Target, a response regulator receiver protein from Ferroglobus: MGLKVLVVEDDPVVREILKTILKDHFVIEADNGEEAVKLYKYHKPDVVLMDIVLPDKDRIQATEEILKEDENAVIIGITAFAAAKKEAMLKAGAKEVIEKPLNRTKILEAIERYAKAK

Starting antibody Fv: VH: EVQLVESGGALVQPGRSLRLSCAASGFNISESFMHWVRQAPGKGLEWVSGILPSGSTYGYADSVKGRFTISRDNAKNSLYLQVNSLRAEDTALYYCVKTDYKIEGDNFQIIAGGYWGQGTLVTVSS VL: DIVMTQFPLSLPVTPGEPASISCRSSQSLVNILGFTRLDWYLQKPGQSPQLLIYLASNRASGVPDRFSGSGSGTDFTLKISRVEAEDVGVYYCMQSLRRETFGQGTRLEIK

Structure prediction before any mutation:
Amino acid sequence: MGLKVLVVEDDPVVREILKTILKDHFVIEADNGEEAVKLYKYHKPDVVLMDIVLPDKDRIQATEEILKEDENAVIIGITAFAAAKKEAMLKAGAKEVIEKPLNRTKILEAIERYAKAK
Amino acid sequence: EVQLVESGGALVQPGRSLRLSCAASGFNISESFMHWVRQAPGKGLEWVSGILPSGSTYGYADSVKGRFTISRDNAKNSLYLQVNSLRAEDTALYYCVKTDYKIEGDNFQIIAGGYWGQGTLVTVSS
Amino acid sequence: DIVMTQFPLSLPVTPGEPASISCRSSQSLVNILGFTRLDWYLQKPGQSPQLLIYLASNRASGVPDRFSGSGSGTDFTLKISRVEAEDVGVYYCMQSLRRETFGQGTRLEIK
């Protein structure tokens, strides 16, 4: 059954790739943390995929703001950098942080793992 | 044979509007990233706006935000740029640009194919 | 915006000699898939730009192997192992991570 998935990603090529992977779901797109918070409130997605590759505090702030609005929010972080960025996102409340190399299977399994628990 | 043919450029006074067109052939415009890039005379390249294969607008350069609108007509296989409230600094050759990407297997691969039209000239002069 | 800075802005070379162009970004160009979103274009006199190198180091179709790209993160280099007369033009680096921006251009001239 299709889920509502909010994808927060600056790179439009990555967003199109993720939409192809998530073709059986309803994808909502944001390219920054501020927009992500607004779209979360409006759409109440089942899962958020949050890109944290960029040196960008707004992703951590967006995670915190979403969880303040909905303590049960399912936020999965995605990062190229494991240690410092991973810890910051987990402290902010992300359910998991997926590390590179990314692939189709990792993304789909993470969504299924946490969307069912919600 | 990918072909991109721009049209609609003109000499106009400040404050006027134009609609730039890009007729595409040799591919389905709905399957590609499409962009407008401009080049002022004797200057470098400046990205203006883009539209994704899904039809979502990718965004606008700050210099044109609120004045320009990108759009696409899949039935006509054409890309458009509505350019409103034109200013002298908008004087440029406007290029239509196609790029591509590809997913292979469980690992991702982006294969760039950069095709550019010949451009359509917009001149904004008092 | 991501600022792209090229060096040098003007590059006179003798035919047959190597050439090197540098490009620096104000932030990392690596996306969540691990791709470095840095491309190189050549605009020959009177022509539209043409893609030379994509994703920092991959030659576009039909580009001679005397062209190579390298670098990661924020520092990138385009090299031409042996400059030929047909290589004259303006070289641009471009980031495609978000709201594409170009370097100022490097004008390569034959002396």
């Amino acid at each position: 059954m299709g889920l509502k998935v909010l994808v927060v990603e600056d790179d439009p090529v990555v967003r199109e790739i993720l939409k192809t992977i998530l073709k059986d779901h309803f994808v909502i797109e944001a390219d920054n943390g501020e927009e992500a918070v607004k779209l979360y409130k409006y759409h109440k997605p089942d899962v958020v995929l949050m890109d944290i590759v960029l040196p960008d505090k707004d992703r951590i702030q967006a995670t915190e703001e979403i969880l303040k609005e909905d303590e049960n929010a399912v936020i999965i972080g995605i990062t190229a950098f494991a240690a410092a960025k991973k810890e910051a996102m987990l402290k902010a409340g992300a359910k998991e942080v997926i590390e590179k190399p990314l692939n189709r299977t990792k993304i789909l399994e993470a969504i299924e793992r946490y969307a069912k628990a919600k | 044979e990918v072909q991109l043919v721009e049209s609609g450029g003109a000499l106009v006074q400040p404050g006027r509007s134009l609609r730039l067109s890009c007729a595409a052939s040799g591919f389905n415009i709905s399957e590609s990233f499409m962009h407008w890039v401009r080049q002022a005379p004797g200057k470098g390249l400046e990205w203006v706006s883009g539209i994704l294969p899904s039809g979502s607008t990718y965004g606008y350069a700050d210099s044109v935000k609120g004045r320009f609108t990108i759009s696409r007509d899949n039935a006509k296989n054409s890309l458009y740029l509505q350019v409103n409230s034109l200013r002298a600094e908008d004087t440029a050759l406007y290029y239509c640009v196609k790029t591509d990407y590809k997913i292979e297997g469980d690992n991702f691969q982006i294969i760039a194919g950069g095709y550019w039209g010949q451009g359509t000239l917009v001149t904004v002069s008092s | 915006d991501i600022v792209m800075t090229q060096f040098p802005l003007s590059l006179p070379v003798t035919p047959g000699e190597p050439a090197s162009i540098s490009c620096r970004s104000s932030q990392s160009l690596v996306n969540i898939l691990g791709f470095t979103r840095l491309d190189w274009y050549l605009q020959k006199p009177g022509q539209s730009p043409q893609l030379l190198i994509y994703l920092a180091s991959n030659r576009a179709s039909g580009v001679p192997d005397r062209f190579s790209g390298s670098g990661s993160g924020t520092d990138f280099t385009l090299k031409i192992s042996r400059v030929e007369a047909e290589d004259v033009g303006v070289y641009y680096c471009m980031q495609s991570l978000r709201r594409e921006t170009f370097g100022q251009g490097t004008r390569l001239e034959i002396k």

Numbering runs sequentially along each chain. Antibody residues are marked VH or VL, and residues without a chain label belong to the target. All structures and outcomes here come from computation, and none has been measured by experiment.

The site centres on the target helix that runs from P12 to I21. In the starting design, VH lies along this helix and reaches the loop residues L102 and N103. VL covers the acidic loop of D10 and D11 just before the helix, together with V14, L102 and the strand residues E9, D51 and I78.

## Variant 1: VL N31->K

VL N31, in CDR-L1, hydrogen-bonds to D11 and rests against D11 and V14. Predicted affinity for the VL N31->K variant goes down.

The variant cannot be placed reliably on the target, so its contacts are unknown. Lysine might seem a natural partner for an aspartate, but it is longer than asparagine and probably cannot reproduce the same close fit. The starting design remains the best design so far.

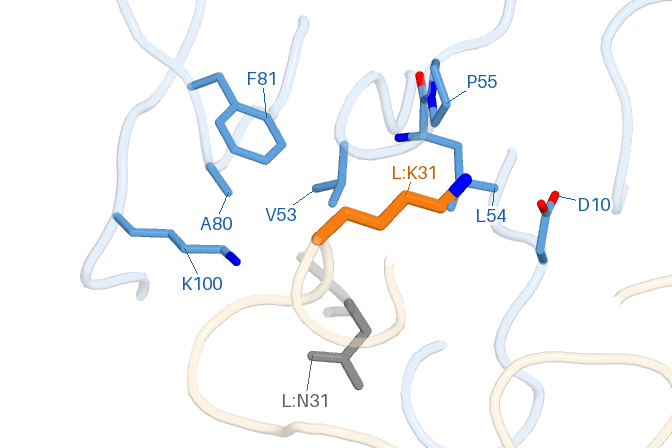
VL N31->K laid onto the earlier design's pose, with the old side chain in gray, the new one in orange and target residues, including D10, V53, L54 and K100, in blue. The close-ups each come from a single predicted structure, whose polar contacts are dashed; the description keeps to bonds found in a majority of the models.

## Variant 2: VH S56->F and VH D106->N

VH S56, in CDR-H2, only grazes E29, and VH D106, in CDR-H3, just brushes N103, R104 and T105. In the prediction, the variant with both edits looks like neither a better nor a worse binder than the best design so far.

VH F56 leans on R15, while VH N106 meets N103 and hydrogen-bonds with R104 and T105. Elsewhere, VH F108 loses L102. The added contacts bring no net gain, and they do not reveal whether the edits are both neutral or cancel out. Neither is kept.

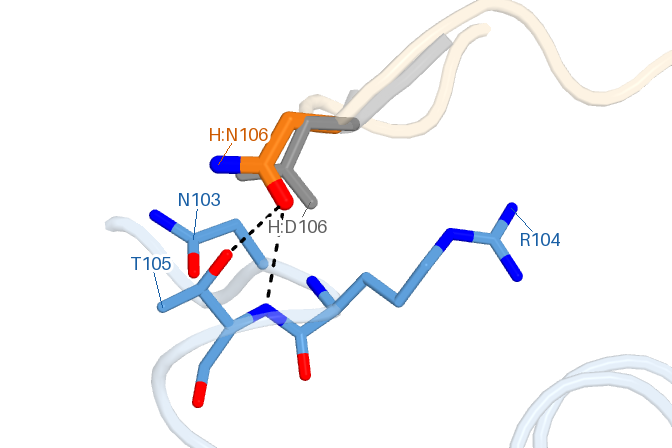
VH D106->N beside target residues N103, R104 and T105.

## Variant 3: VH F108->W and VL N31->I

VH F108, in CDR-H3, sits against I17, I21, L102 and N103, and VL N31 has its hydrogen bond to D11 and its contact with V14. According to the prediction, these edits together make the binder much worse at holding the target.

No dependable binding arrangement emerges. Tryptophan may be too large for the phenylalanine's space, and isoleucine's side chain cannot hydrogen-bond to D11. Either could be responsible, and both edits are dropped.

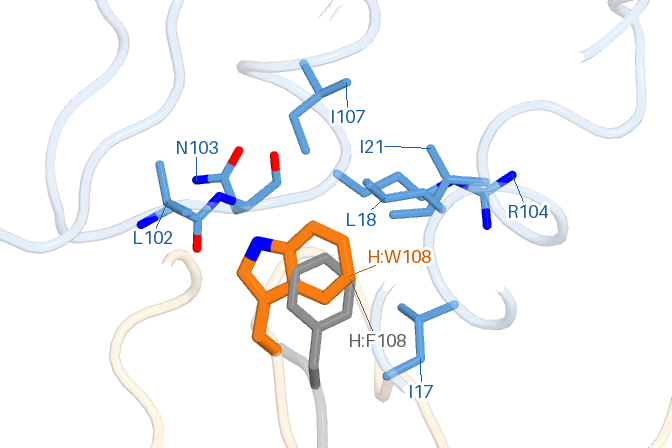
VH F108->W among target residues including I17, I21, L102 and N103.

## Variant 4: VL R37->Y

VL R37, in CDR-L1, forms a salt bridge with D11 and touches V13. When it becomes tyrosine, the predicted outcome for binding is a steep decline.

The position of the antibody on the target becomes uncertain. Tyrosine has no positive charge to offer D11, so the lost salt bridge is a likely cause, though the rigid ring may also fit poorly. Arginine stays.

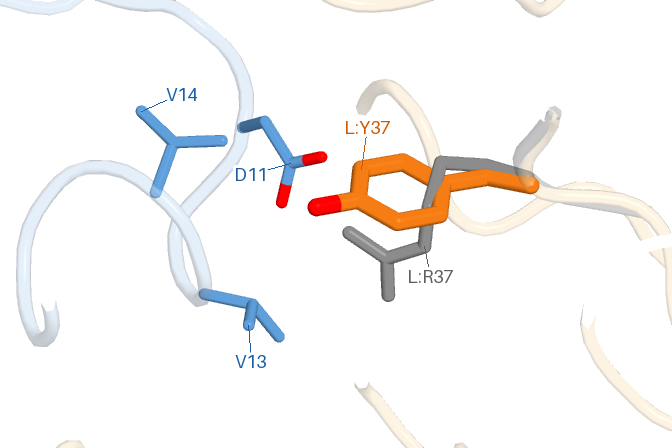
VL R37->Y laid onto the earlier design's pose, near D11, V13 and V14.

## Variant 5: VL L97->Y

VL L97, in CDR-L3, touches only D11. The VL L97->Y edit is predicted to render the binder more potent at binding the target.

The tyrosine lies against D10, D11 and V53 and hydrogen-bonds to D51. Its ring offers a broad surface and its hydroxyl can donate to a carboxylate, which plausibly suits this acidic patch better than leucine does.

CDR-L1 also gains backbone hydrogen bonds, from VL S28 to L54, VL V30 to K100 and VL I32 to E9. In exchange, VL I32 loses V14, VL L33 loses L102, and VH S54 loses its bond to K19. This variant becomes the best design so far.

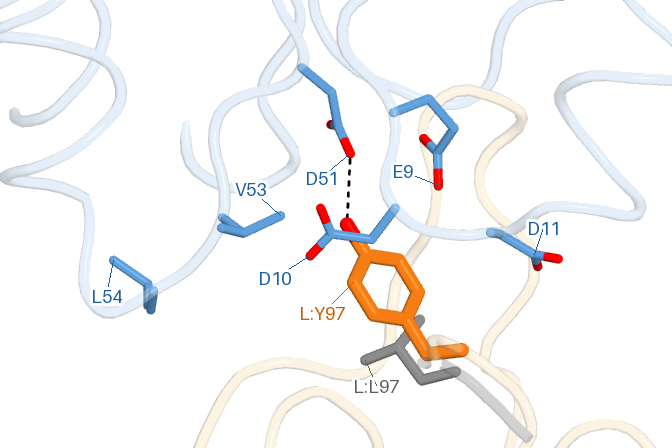
VL L97->Y with target residues including D10, D11, D51 and V53.

## Variant 6: VH T57->W and VL I32->M

VH T57, in CDR-H2, has no lasting contact with the target. VL I32, in CDR-L1, lies against E9, D51 and I78, with a backbone hydrogen bond to E9. Predicted affinity for the variant with both edits goes up.

VH W57 covers P12, which VH Y58 no longer touches. VL M32 keeps the isoleucine's contacts and also reaches L49 and L102. Nearby in CDR-H2, VH L52 gains P12 and E16 and VH S54 bonds to E16, while VH F33 loses E16.

An aromatic ring is a good partner for proline, and a long, flexible methionine may reach hydrophobic residues that a branched isoleucine cannot. Neither edit is tested alone, so the credit belongs to the pair. Both are carried forward.

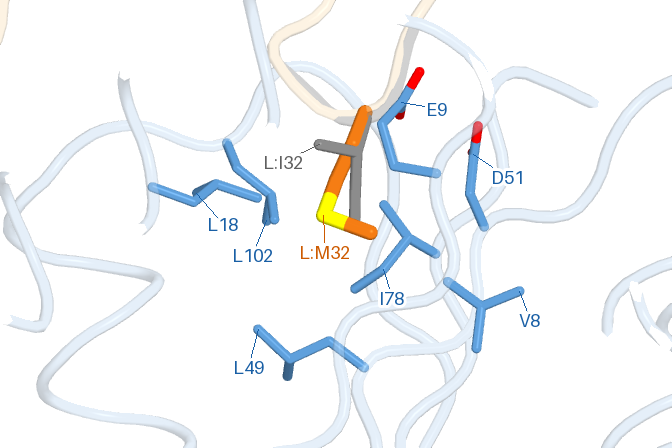
VL I32->M with target residues including E9, L49, D51, I78 and L102.

## Variant 7: VH Y101->R

VH Y101, in CDR-H3, rests on V13 and I17 of the helix. In the prediction, the VH Y101->R variant looks like a worse binder than the best design so far.

The arginine makes only glancing contact with V13 and forms no salt bridge with the nearby E16. VH S56 also loses a hydrogen bond to K19, and VL R37 loses its packing against D11. This part of the helix seems to reward a ring over its hydrophobic residues more than a positive charge. Tyrosine is retained.

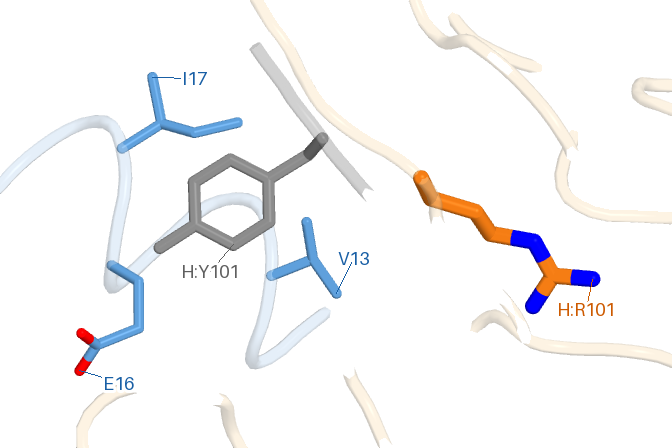
VH Y101->R beside V13, E16 and I17.

## Variant 8: VL L33->E

VL L33, in CDR-L1, nestles against V14, I17 and L102. According to the prediction, VL L33->E makes the binder far worse at holding the target.

There is no trustworthy model of the bound variant. All of the leucine's partners are hydrophobic, so a carboxylate here would probably give up water without finding a compensating charge. The edit is discarded.

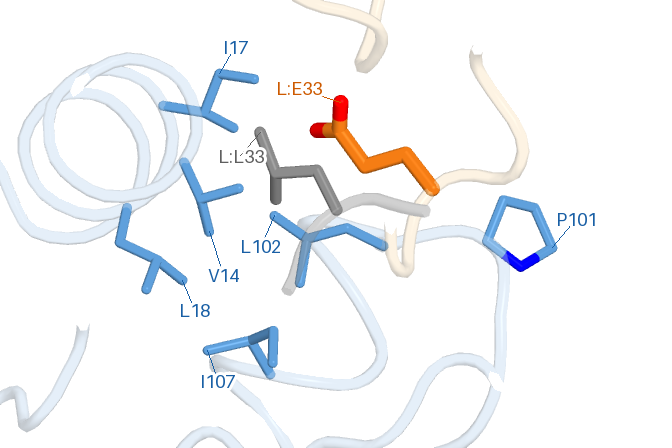
VL L33->E among target residues including V14, I17, L18 and L102.

## Variant 9: VL L33->Y

The same leucine, in contact with V14, I17 and L102, is now changed to tyrosine. The expected outcome for binding is a large decline.

Again the complex cannot be modelled with confidence. Tyrosine is uncharged, so charge alone cannot explain both results at this position. A snug nonpolar space would account for both, since it would suit neither a carboxylate nor a bulky ring with a hydroxyl. VL L33 stays.

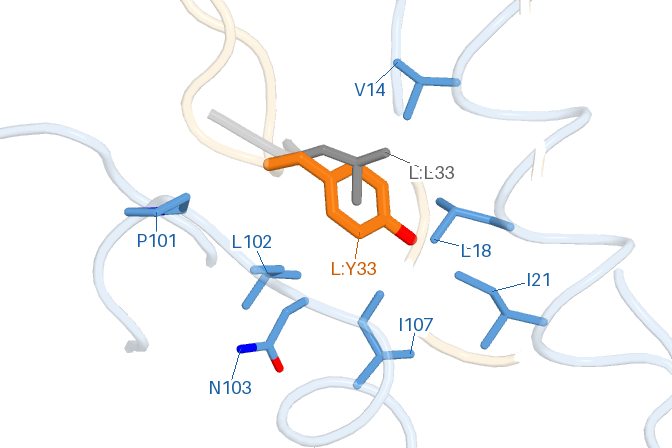
VL L33->Y laid onto the earlier design's pose, near target residues including V14, L18, I21 and L102.

## Variant 10: VH L52->Y and VL Y97->D

VH L52, in CDR-H2, touches P12 and E16. VL Y97 lies against D10, D11 and V53, hydrogen-bonds to D51, and shares a backbone bond with D11. The two edits are predicted to render the binder far less potent at binding the target.

The variant finds no convincing placement. Aspartate brings a negative charge to an acidic patch, and tyrosine could crowd CDR-H2 against the helix, but this variant cannot separate those effects. Neither edit is kept.

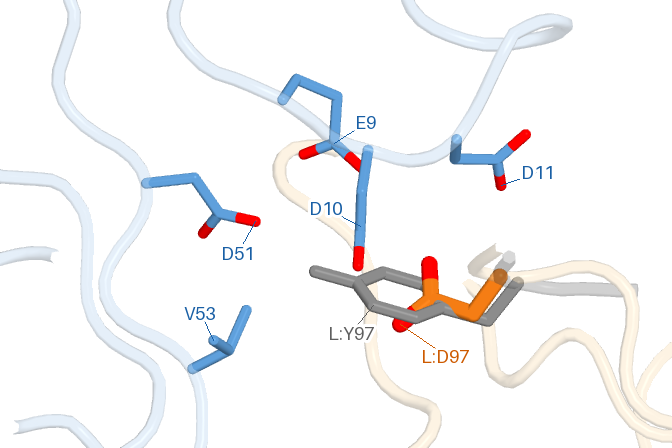
VL Y97->D with target residues E9, D10, D11, D51 and V53.

## Variant 11: VH L52->V

VH L52, which touches P12 and E16, is now edited alone. Predicted affinity for the VH L52->V variant goes up.

Valine keeps only E16, but its neighbors gain: VH F33 and VH P53 now meet E16, and the backbone of VH S54 hydrogen-bonds to it. VL Y97 loses its backbone bond with D11. The smaller side chain may let the surrounding loops settle closer to the helix, so that less contact at one position buys a better fit around it. This is now the best design so far.

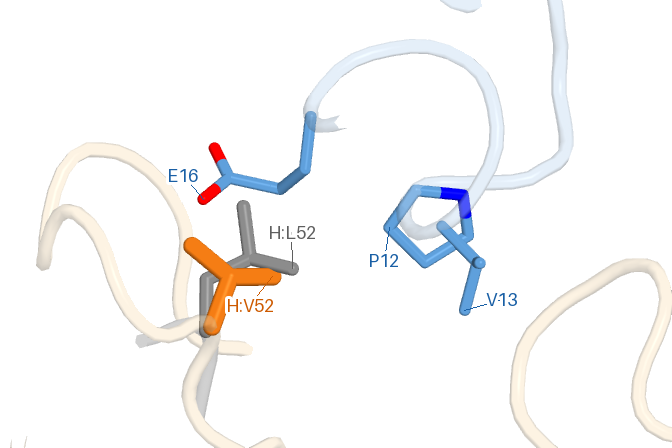
VH L52->V beside P12, V13 and E16.

## Variant 12: VH F108->L

In the best design so far, VH F108 spans I17, I21, N103, R104 and I107. The VH F108->L variant is modelled as a worse binder than that design.

Leucine reaches only I21 and N103. VH D106 also loses its packing against N103, and VL L33 loses a backbone bond with L102. Being hydrophobic is apparently not enough here, and the phenyl ring probably has the size and shape to bridge these residues. Phenylalanine stays.

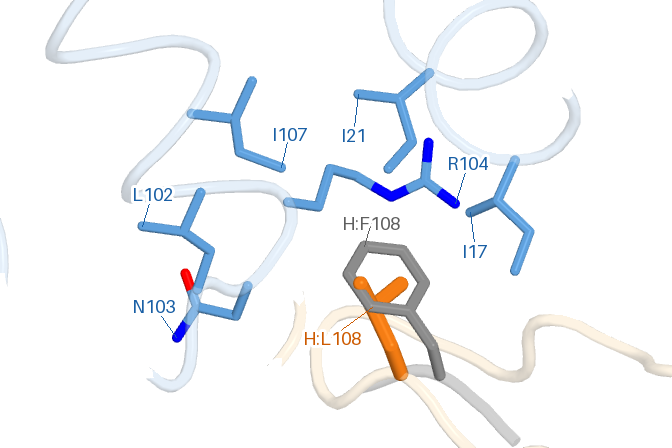
VH F108->L with target residues including I17, I21, N103, R104 and I107.

## Variant 13: VL Y97->D

VL Y97 now hydrogen-bonds to D10 and D51 and lies against D10, D11 and V53. According to the prediction, VL Y97->D on its own makes the binder much worse at holding the target.

The aspartate touches only D11, which puts two negative charges close together. Contacts shift across the interface: VH Y101 loses V13 and E16 and VH F108 loses R104, while VH V52 gains P12, VL M32 gains L18 and VL F35 gains I17. Repulsion and the loss of the tyrosine's contacts are the likely causes.

This edit could by itself account for variant 10, which leaves the effect of VH L52->Y unknown. VL Y97 is retained.

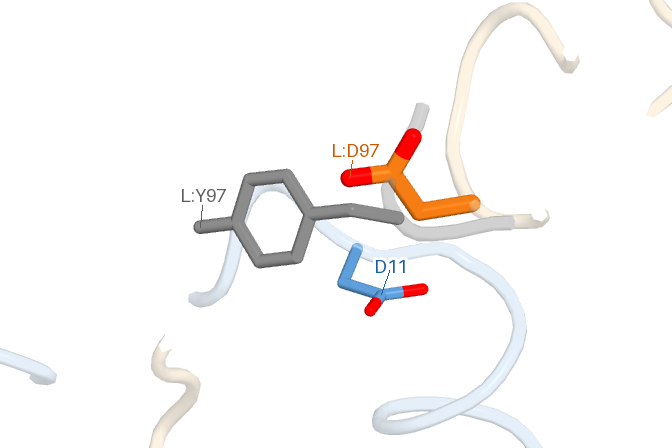
VL Y97->D beside D11, with the old binder laid onto the new pose.

## Variant 14: VL M32->N

VL M32 contacts E9, L49, D51, I78 and L102, and its backbone hydrogen-bonds to E9. VL M32->N is predicted to render the binder far less potent at binding the target.

Asparagine hydrogen-bonds to D51 and still touches I78, but gives up E9, L49 and L102. VL L33 picks up L102, while VL V30 loses its bond to K100, VH D106 its bond to the T105 backbone, and VH F108 its contact with R104. The new polar bond apparently cannot replace the hydrophobic reach that methionine has and isoleucine partly shares. The edit is dropped.

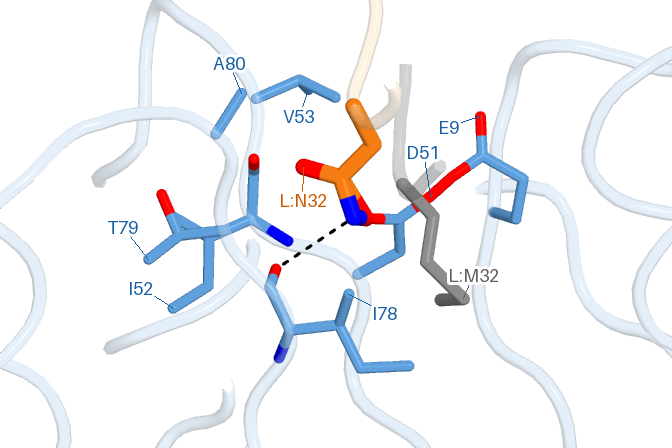
VL M32->N with target residues including E9, D51 and I78.

## The final design

The best design overall is variant 11, which carries VH L52->V, VH T57->W, VL I32->M and VL L97->Y. It is predicted to bind far better than the starting design, although confidence in its modelled interface is only moderate.

Final sequences: VH: EVQLVESGGALVQPGRSLRLSCAASGFNISESFMHWVRQAPGKGLEWVSGIVPSGSWYGYADSVKGRFTISRDNAKNSLYLQVNSLRAEDTALYYCVKTDYKIEGDNFQIIAGGYWGQGTLVTVSS VL: DIVMTQFPLSLPVTPGEPASISCRSSQSLVNMLGFTRLDWYLQKPGQSPQLLIYLASNRASGVPDRFSGSGSGTDFTLKISRVEAEDVGVYYCMQSYRRETFGQGTRLEIK

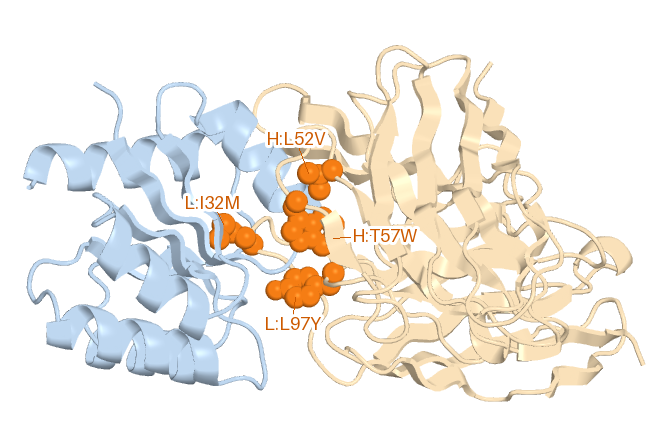
The whole final complex, with the target in pale blue, the binder in pale orange and the side chains that differ from the start as orange spheres.

## What this target wants

Around D10, D11 and D51, the predictions favor well-placed hydrogen-bond donors and positive charge: tyrosine at VL 97, asparagine at VL 31 and arginine at VL 37. VL R98 also forms a salt bridge with D10, though it is untested. Negative charge at VL 97 is strongly disfavored, and lysine at VL 31 shows that positive charge does not help everywhere.

On the hydrophobic surfaces, the predictions favor nonpolar side chains of matching shape. Methionine at VL 32 reaches L49, I78 and L102, and leucine at VL 33 fits against V14 and I17. Tyrosine at VH 101 covers V13 and I17, and phenylalanine at VH 108 spans I17, I21 and I107. In CDR-H2, a small valine at VH 52 appears to let its neighbors engage E16, while tryptophan at VH 57, supported only together with VL M32, covers P12.

The predictions argue against charge at VL 33 or VH 101, a short polar residue at VL 32, tyrosine at VL 33 or VL 37, and shrinking VH 108 to leucine.